# Reading a minibinder's interface with a DUF6898 protein

The target is a DUF6898 domain-containing protein from Alphaproteobacteria, possibly shown here as a single domain. The binder is a 79-residue minibinder.

Target sequence: MATRGDDGVIFEFVSIGAYVKVSAIDPVTGVEASIVGDPLSGEMTLRRTALRKLQFVLDKKKGGRP

Starting binder sequence: SPNDRLAALIKREALEYLTEQGLLGVKLDVTISAPDNAVIFNFEVPSGRPGTIVIPKPKSAARARKAIRALAALVRAAQ

Structure prediction before any mutation:
């Protein structure tokens, strides 16, 4: 299920057995980052961690300014 | 800090377990997010494929071992 998050980032949650794969997608660049998480961590924690990974990936791919 | 010591312990035990399971050459970073009360594993298998796992901060050795087993399963899948 995809939902809109901070800075217009799109989040997708996919169940994988006992865990959930959370993807954060930047709609401007199409860049995506994913994490796997225990649902007991809570949705906010999973979104935040996926977003942090996306920001890291975006920074690594681009030296430009936002 | 207590979280840094716990992260170091979990990292050591995780690397030992990965070696025991034959999952060699894995780069592993373990951090504890205090705001999220969570353990974050970041790994890279020898082929270069990365992975990230988020687990609630373990409150017991048994829960830490469970988190380490989950890590190993995902490392194996990434190889």
């Amino acid at each position: 299920m995809a939902t809109r998050g901070d800075d217009g980032v799109i989040f997708e949650f996919v169940s994988i057995g006992a865990y959930v794969k959370v993807s954060a997608i930047d709609p401007v660049t199409g860049v995506e980052a994913s994490i796997v998480g225990d649902p007991l961590s809570g949705e906010m924690t999973l979104r935040r961690t996926a977003l942090r990974k996306l920001q890291f990936v975006l920074d690594k791919k681009k030296g430009g300014r936002p | 800090s207590p979280n840094d010591r716990l992260a170091a312990l979990i990292k050591r035990e995780a690397l030992e377990y990965l070696t025991e399971q034959g999952l060699l050459g894995v780069k592993l970073d373990v951090t504890i997010s205090a705001p999220d009360n969570a353990v974050i594993f970041n790994f890279e298998v020898p082929s270069g494929r990365p992975g990230t796992i988020v687990i609630p901060k373990p409150k017991s050795a048994a829960r830490a071992r469970k988190a380490i087993r989950a890590l190993a399963a995902l490392v194996r899948a990434a190889q």

The site combines the target's strand residues Tyr19 and Ser34 to Gly37, the loop residue Asp38, and a helical stretch from Leu40 to Lys53. In the starting design, the binder's third strand lies along this site, with Thr52 and Val54 making backbone hydrogen bonds to the target. Binder Asp36 reaches from a loop to target Arg48 and Arg52, while Ala70 and Leu74, on the binder's second helix, rest against target Tyr19 and Val36 respectively.

None of these binders was made or tested, so all structures and outcomes are computed predictions. Each variant makes one substitution in the template, the best binder so far, and is ranked against it.

## Alanine 38 to phenylalanine

Binder Ala38, on the second strand, just grazes target Thr45. What happens when it becomes phenylalanine?

Prediction: The variant ranks worse, and the template keeps alanine. No reliable bound pose emerges. The aromatic ring is probably too bulky for the space beside the target's helix.

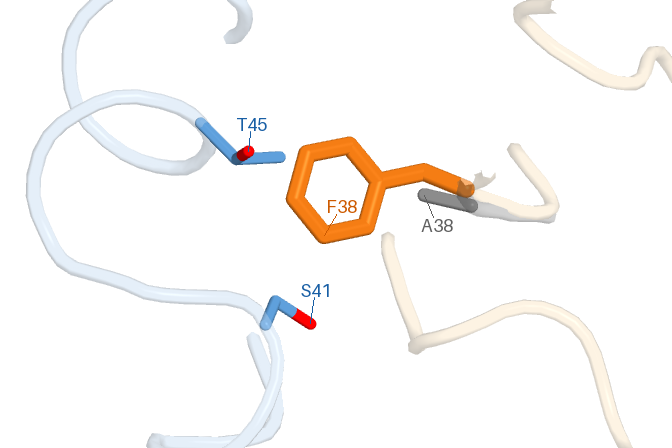
Alanine 38 to phenylalanine, overlaid on the template's pose, with the old side chain in gray, the new one in orange, and target Ser41 and Thr45 in blue. Here and below, any dashes link polar atoms that lie close in one sampled model; only those that persist from model to model count as bonds in the text.

## Isoleucine 55 to valine

On the binder's third strand, Ile55 brushes target Tyr19, Asp38 and Ser41. How does valine, one carbon smaller, compare?

Prediction: Valine ranks better and enters the template. It sits against target Asp38, and binder Ile53 gains contact with target Val36. Trimming the side chain may let the strand settle closer while preserving the branched shape that strands favor.

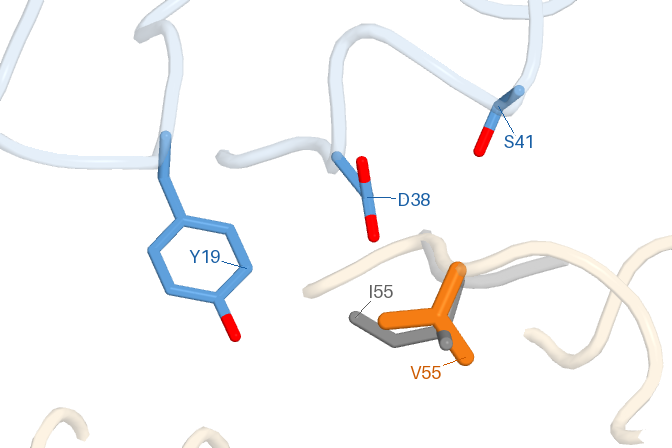
Isoleucine 55 to valine, with target Tyr19, Asp38 and Ser41.

## Threonine 19 to glutamate

Binder Thr19 lies in the first helix and has no lasting contact with the target. What does a negatively charged glutamate do here?

Prediction: The ranking is about the same, so threonine stays. Glutamate does not engage the target either, which likely explains why its charge matters little.

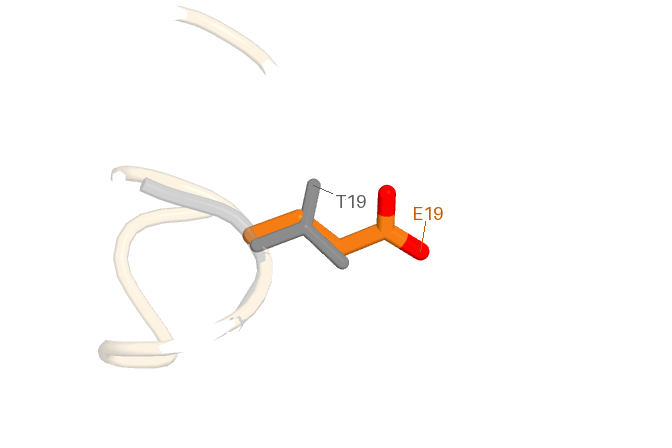
Threonine 19 to glutamate, with no target residue near enough to draw.

## Aspartate 36 to serine

In the current template, the binder's loop residue Asp36 leans on target Thr45 and forms a salt bridge with target Arg48. How does a small, neutral serine fare?

Prediction: It ranks worse and is set aside. The binder cannot be placed with confidence. Losing the charge pair plausibly removes support that this particular template relies on.

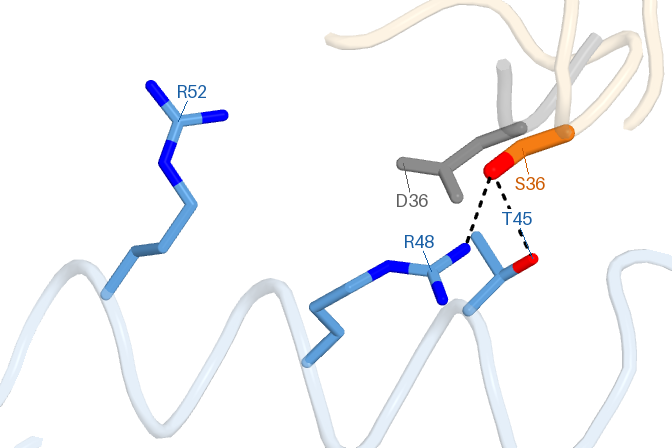
Aspartate 36 to serine, with target Thr45, Arg48 and Arg52.

## Aspartate 36 to tyrosine

The same binder aspartate, touching target Thr45 and paired with Arg48, now becomes tyrosine. What follows from putting an aromatic ring in the loop?

Prediction: This variant ranks far worse, and aspartate remains. With no dependable pose, the cause can only be inferred: tyrosine gives up the charge and may also crowd the target's helix.

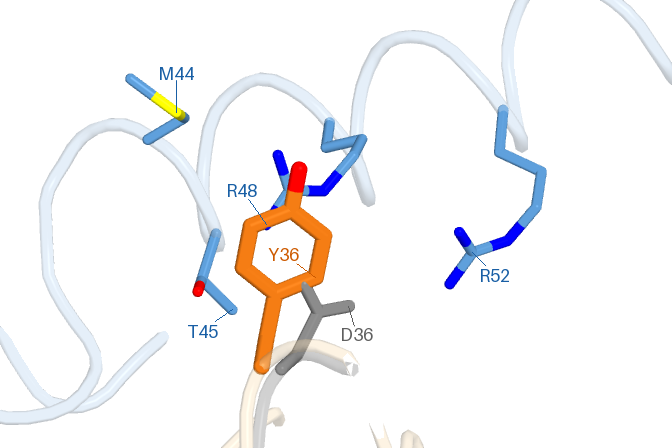
Aspartate 36 to tyrosine, overlaid on the template's pose, with target Met44, Thr45, Arg48 and Arg52.

## Valine 54 to methionine

Binder Val54, in the third strand, makes backbone hydrogen bonds with target Val36 and Asp38, and its side chain meets target Thr49. What is the effect of a longer, flexible methionine?

Prediction: Methionine ranks worse and is dropped, its bound pose uncertain. It offers the same backbone groups, but its extra length may hold the strands apart and strain their hydrogen bonds.

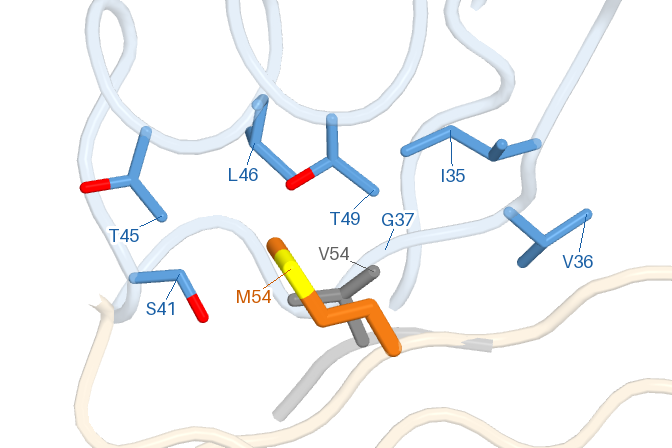
Valine 54 to methionine, among target residues including Ile35, Val36, Leu46 and Thr49.

## Aspartate 36 to glutamine

Glutamine is polar, uncharged and one carbon longer than aspartate. How does it do in place of binder Asp36, the loop's link to target Thr45 and Arg48?

Prediction: The design ranks far worse, leaving the template unchanged. No trustworthy pose is found. Serine also removes the charge yet costs less, which suggests that added size is a separate problem here.

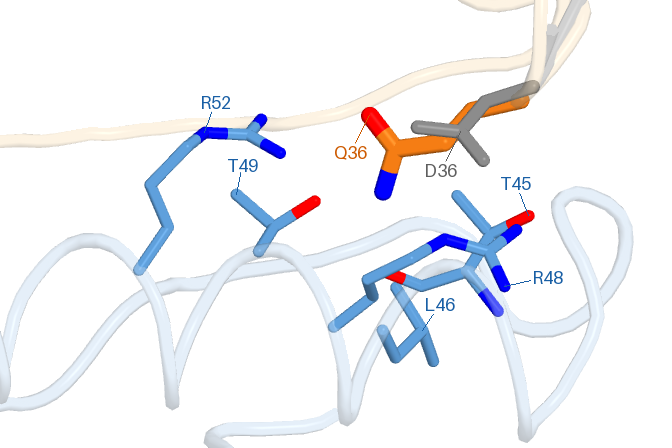
Aspartate 36 to glutamine, overlaid on the template's pose, with target Thr45, Leu46, Arg48, Thr49 and Arg52.

## Threonine 52 to phenylalanine

Binder Thr52, on the third strand, touches target Ile35, pairs its backbone with target Val36 and hydrogen-bonds to target Lys53. What if it becomes phenylalanine?

Prediction: Phenylalanine ranks far worse, so threonine is retained. The complex has no well-defined arrangement. The ring lacks threonine's hydroxyl and is probably too large to fit beside the paired strands.

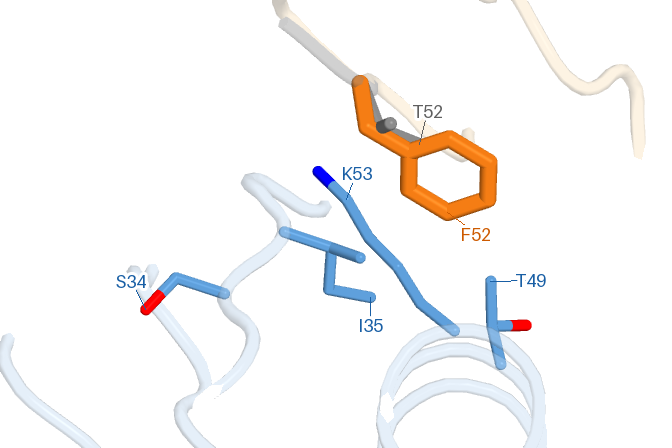
Threonine 52 to phenylalanine, overlaid on the template's pose, with target Ser34, Ile35, Thr49 and Lys53.

## Proline 56 to valine

Further along the third strand, binder Pro56 nestles against target Asp38 and Leu40. How does the similarly sized valine rank?

Prediction: It ranks far worse and is not kept. The binder's placement becomes unreliable. Since size hardly changes, proline's ring shape or its restraint on the backbone is likely what counts.

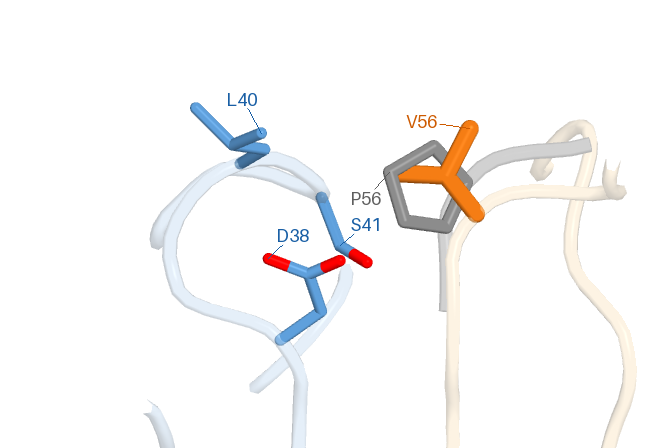
Proline 56 to valine, with target Asp38, Leu40 and Ser41.

## Asparagine 3 to aspartate

Binder Asn3, early in the first helix, makes no consistent contact with the target. Does changing it to aspartate alter the ranking?

Prediction: The two designs rank about level, and the template keeps asparagine. The new carboxylate finds no target partner, so it presumably has little bearing on the interface.

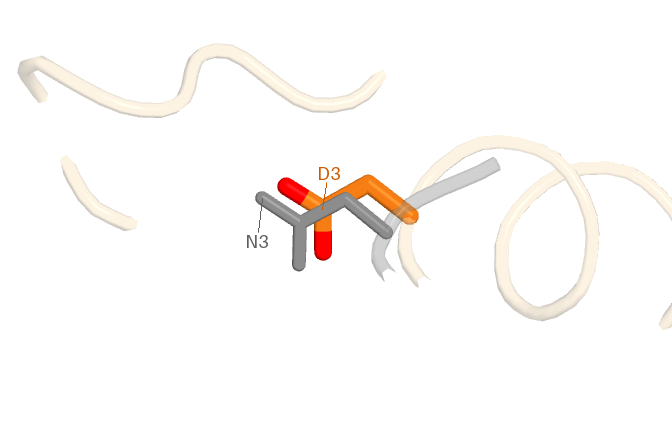
Asparagine 3 to aspartate, with no target residue within drawing range.

## Proline 50 to aspartate

Binder Pro50 belongs to the third strand but has no regular contact with the target. What comes of an aspartate here?

Prediction: The variant ranks far better and becomes the template. Asp50 forms a salt bridge with target Lys53, and binder Pro56 picks up contact with target Ser41. The charge pair probably fastens this end of the strand, and removing proline may also ease its backbone geometry.

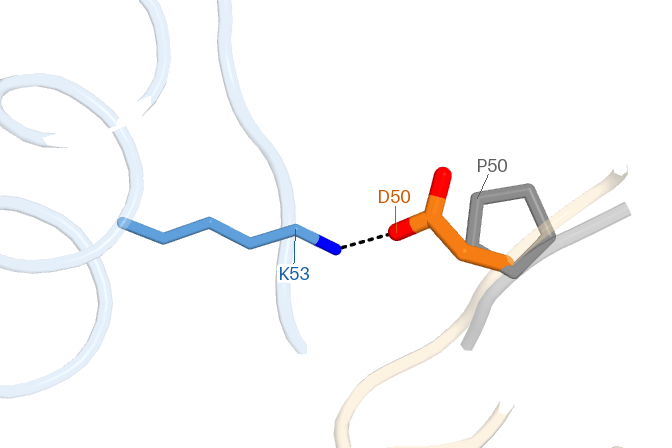
Proline 50 to aspartate, with target Lys53.

## Proline 56 to isoleucine

Binder Pro56 now lies against target Asp38, Leu40 and Ser41. How does isoleucine, a larger hydrophobic residue, fare in its place?

Prediction: Isoleucine ranks far worse, and proline stays. The new residue still reaches target Leu40 and Ser41 but loses Asp38. Extra hydrophobic surface apparently cannot replace the fit of the ring.

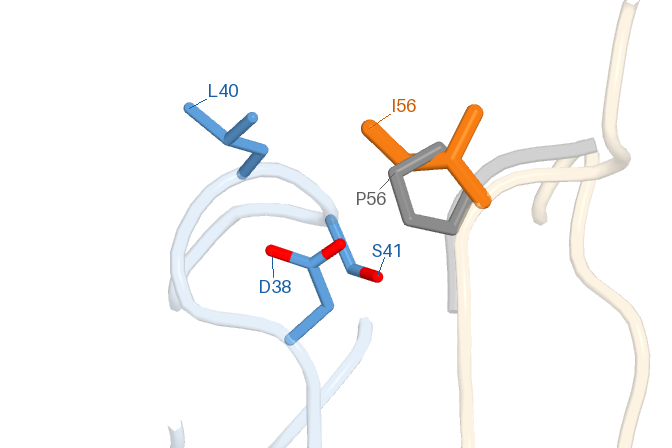
Proline 56 to isoleucine, with target Asp38, Leu40 and Ser41.

## Proline 56 to glutamine

Binder Pro56 has polar target neighbors, Asp38 and Ser41, as well as Leu40. What happens with a polar glutamine at this position?

Prediction: This substitution also ranks far worse and is discarded. A backbone hydrogen bond to target Ser41 appears, but the close packing disappears. Together with valine and isoleucine, it suggests a preference for proline's compact, rigid shape.

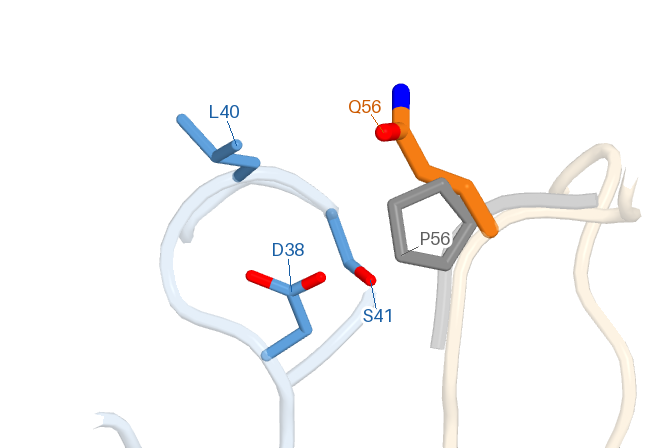
Proline 56 to glutamine, with target Asp38, Leu40 and Ser41.

## Isoleucine 53 to leucine

Binder Ile53, on the third strand, presses against target Tyr19 and Val36. What difference does leucine make, with the same atoms branched differently?

Prediction: Leucine ranks better and is carried forward. It keeps both partners, while binder Ile40 now meets target Thr49 and binder Val54 meets target Leu46. Moving the branch may seat the sheet more snugly against the target's helix.

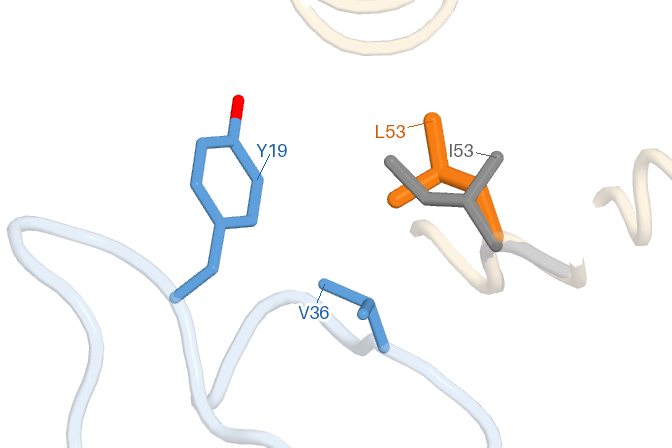
Isoleucine 53 to leucine, with target Tyr19 and Val36.

## Lysine 66 to arginine

From the second helix, binder Lys66 only skims target Tyr19. How does arginine, with its broader positive group, compare?

Prediction: The ranking is essentially unchanged, and lysine is kept. Arginine makes the same glancing contact, so the exchange seems to offer the target nothing new.

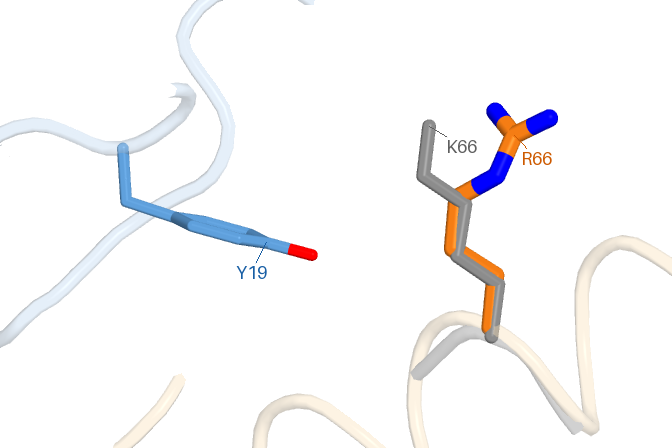
Lysine 66 to arginine, with target Tyr19.

## Alanine 38 to valine

Binder Ala38 still has only a faint contact with target Thr45. What is the effect of valine, which adds two methyl groups to this second-strand position?

Prediction: The design ranks better, and valine joins the template. It fits against target Ser41 and Thr45, although binder Ile40 loses contact with target Thr49 and binder Pro56 with target Ser41. Valine probably fills a small gap that phenylalanine would overfill.

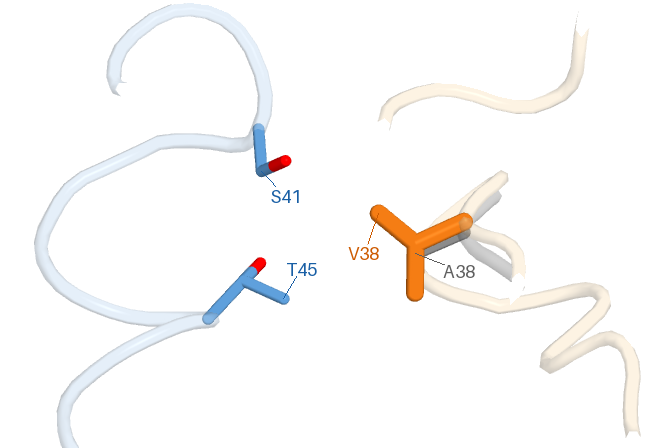
Alanine 38 to valine, with target Ser41 and Thr45.

## Valine 38 to glutamine

Binder Val38 rests on target Ser41 and Thr45, both of which carry hydroxyl groups. How does the longer, polar glutamine do here?

Prediction: Glutamine ranks far worse, so valine holds its place. Only the contact with target Thr45 survives. Despite its polar lining, this spot appears to suit a compact, nonpolar side chain.

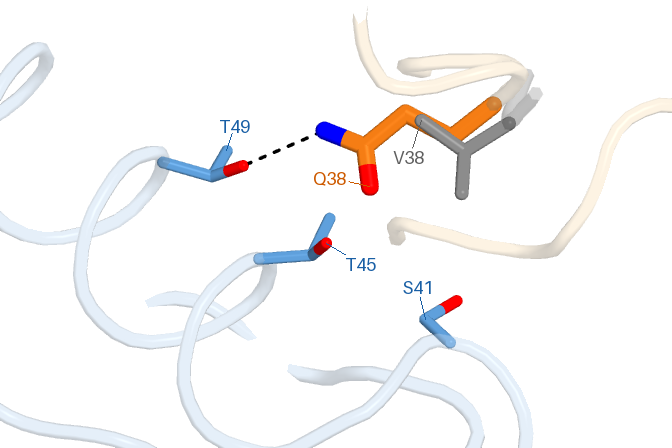
Valine 38 to glutamine, with target Ser41, Thr45 and Thr49.

## Alanine 64 to arginine

Binder Ala64, in the second helix, has no sustained contact with the target. What results from a long, positively charged arginine?

Prediction: It ranks better and is adopted into the template. Arginine makes no sustained contact either, so the interface contacts do not explain the gain.

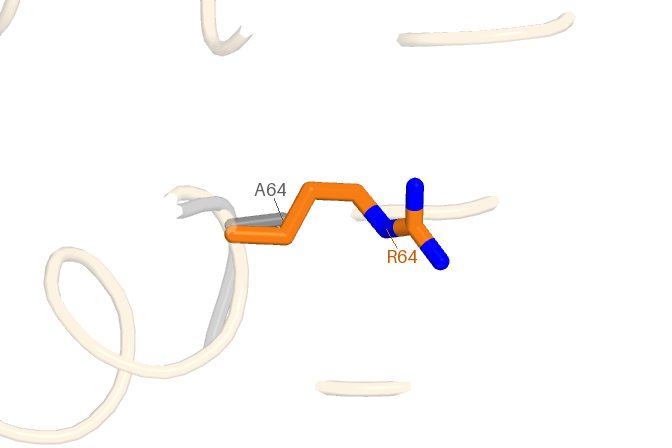
Alanine 64 to arginine, with no target residue close enough to show.

## Aspartate 36 to serine in the current template

Binder Asp36 still touches target Thr45 and forms its salt bridge with Arg48. How does serine fare now that other positions have changed?

Prediction: This time it ranks about the same, and the template keeps aspartate. Serine maintains contact with target Thr45 and hydrogen-bonds to Arg48. The substitutions adopted since the earlier serine variant may steady the binder enough to make this salt bridge less important.

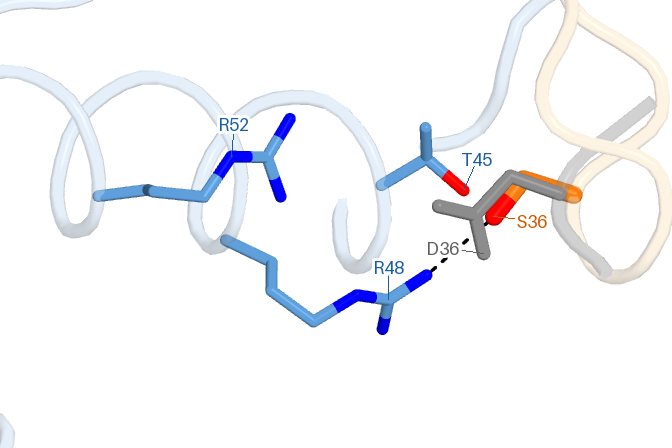
Aspartate 36 to serine in the updated template, with target Thr45, Arg48 and Arg52.

## The resulting design

The best design overall carries five substitutions: isoleucine 55 to valine, proline 50 to aspartate, isoleucine 53 to leucine, alanine 38 to valine and alanine 64 to arginine. It ranks far better than the start, and its interface is predicted with confidence.

Final binder sequence: SPNDRLAALIKREALEYLTEQGLLGVKLDVTISAPDNVVIFNFEVPSGRDGTLVVPKPKSAARRRKAIRALAALVRAAQ

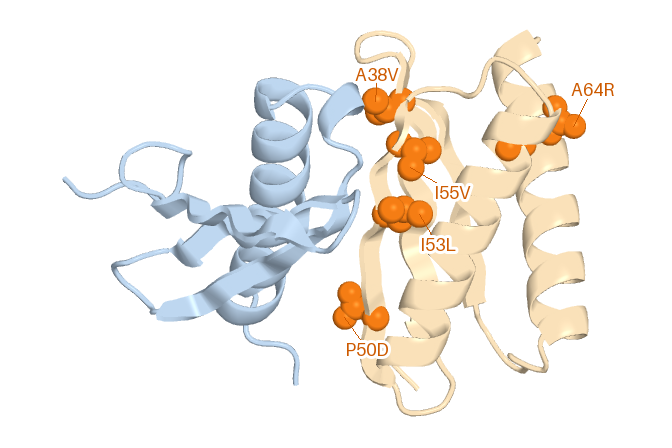
The whole final complex, with the target in pale blue, the binder in pale orange and the side chains that differ from the start as orange spheres.

## What this target wants from a binder

The predictions favor a binder strand that pairs with the backbone of target Val36 and Asp38, using compact, branched threonine at binder position 52 and valine at 54. On the same strand, they favor leucine at 53 against target Tyr19 and Val36, valine at 55 against target Asp38, and proline at 56 against target Asp38 and Leu40. A valine at binder position 38 adds packing with target Ser41 and Thr45. Binder Ala70 and Leu74 also line the interface, though no variant probes them.

Short acidic side chains suit the target's basic helix. Binder Asp50 pairs with target Lys53, and binder Asp36 with target Arg48, although serine does about as well at 36 in the final template. Arginine is favored at binder position 64 for reasons the contacts leave open.

The predictions argue against replacing binder Pro56, and against long or bulky side chains at binder positions 36, 38, 52 and 54. Across this site, close fit and well-placed charge appear to count for more than side-chain size.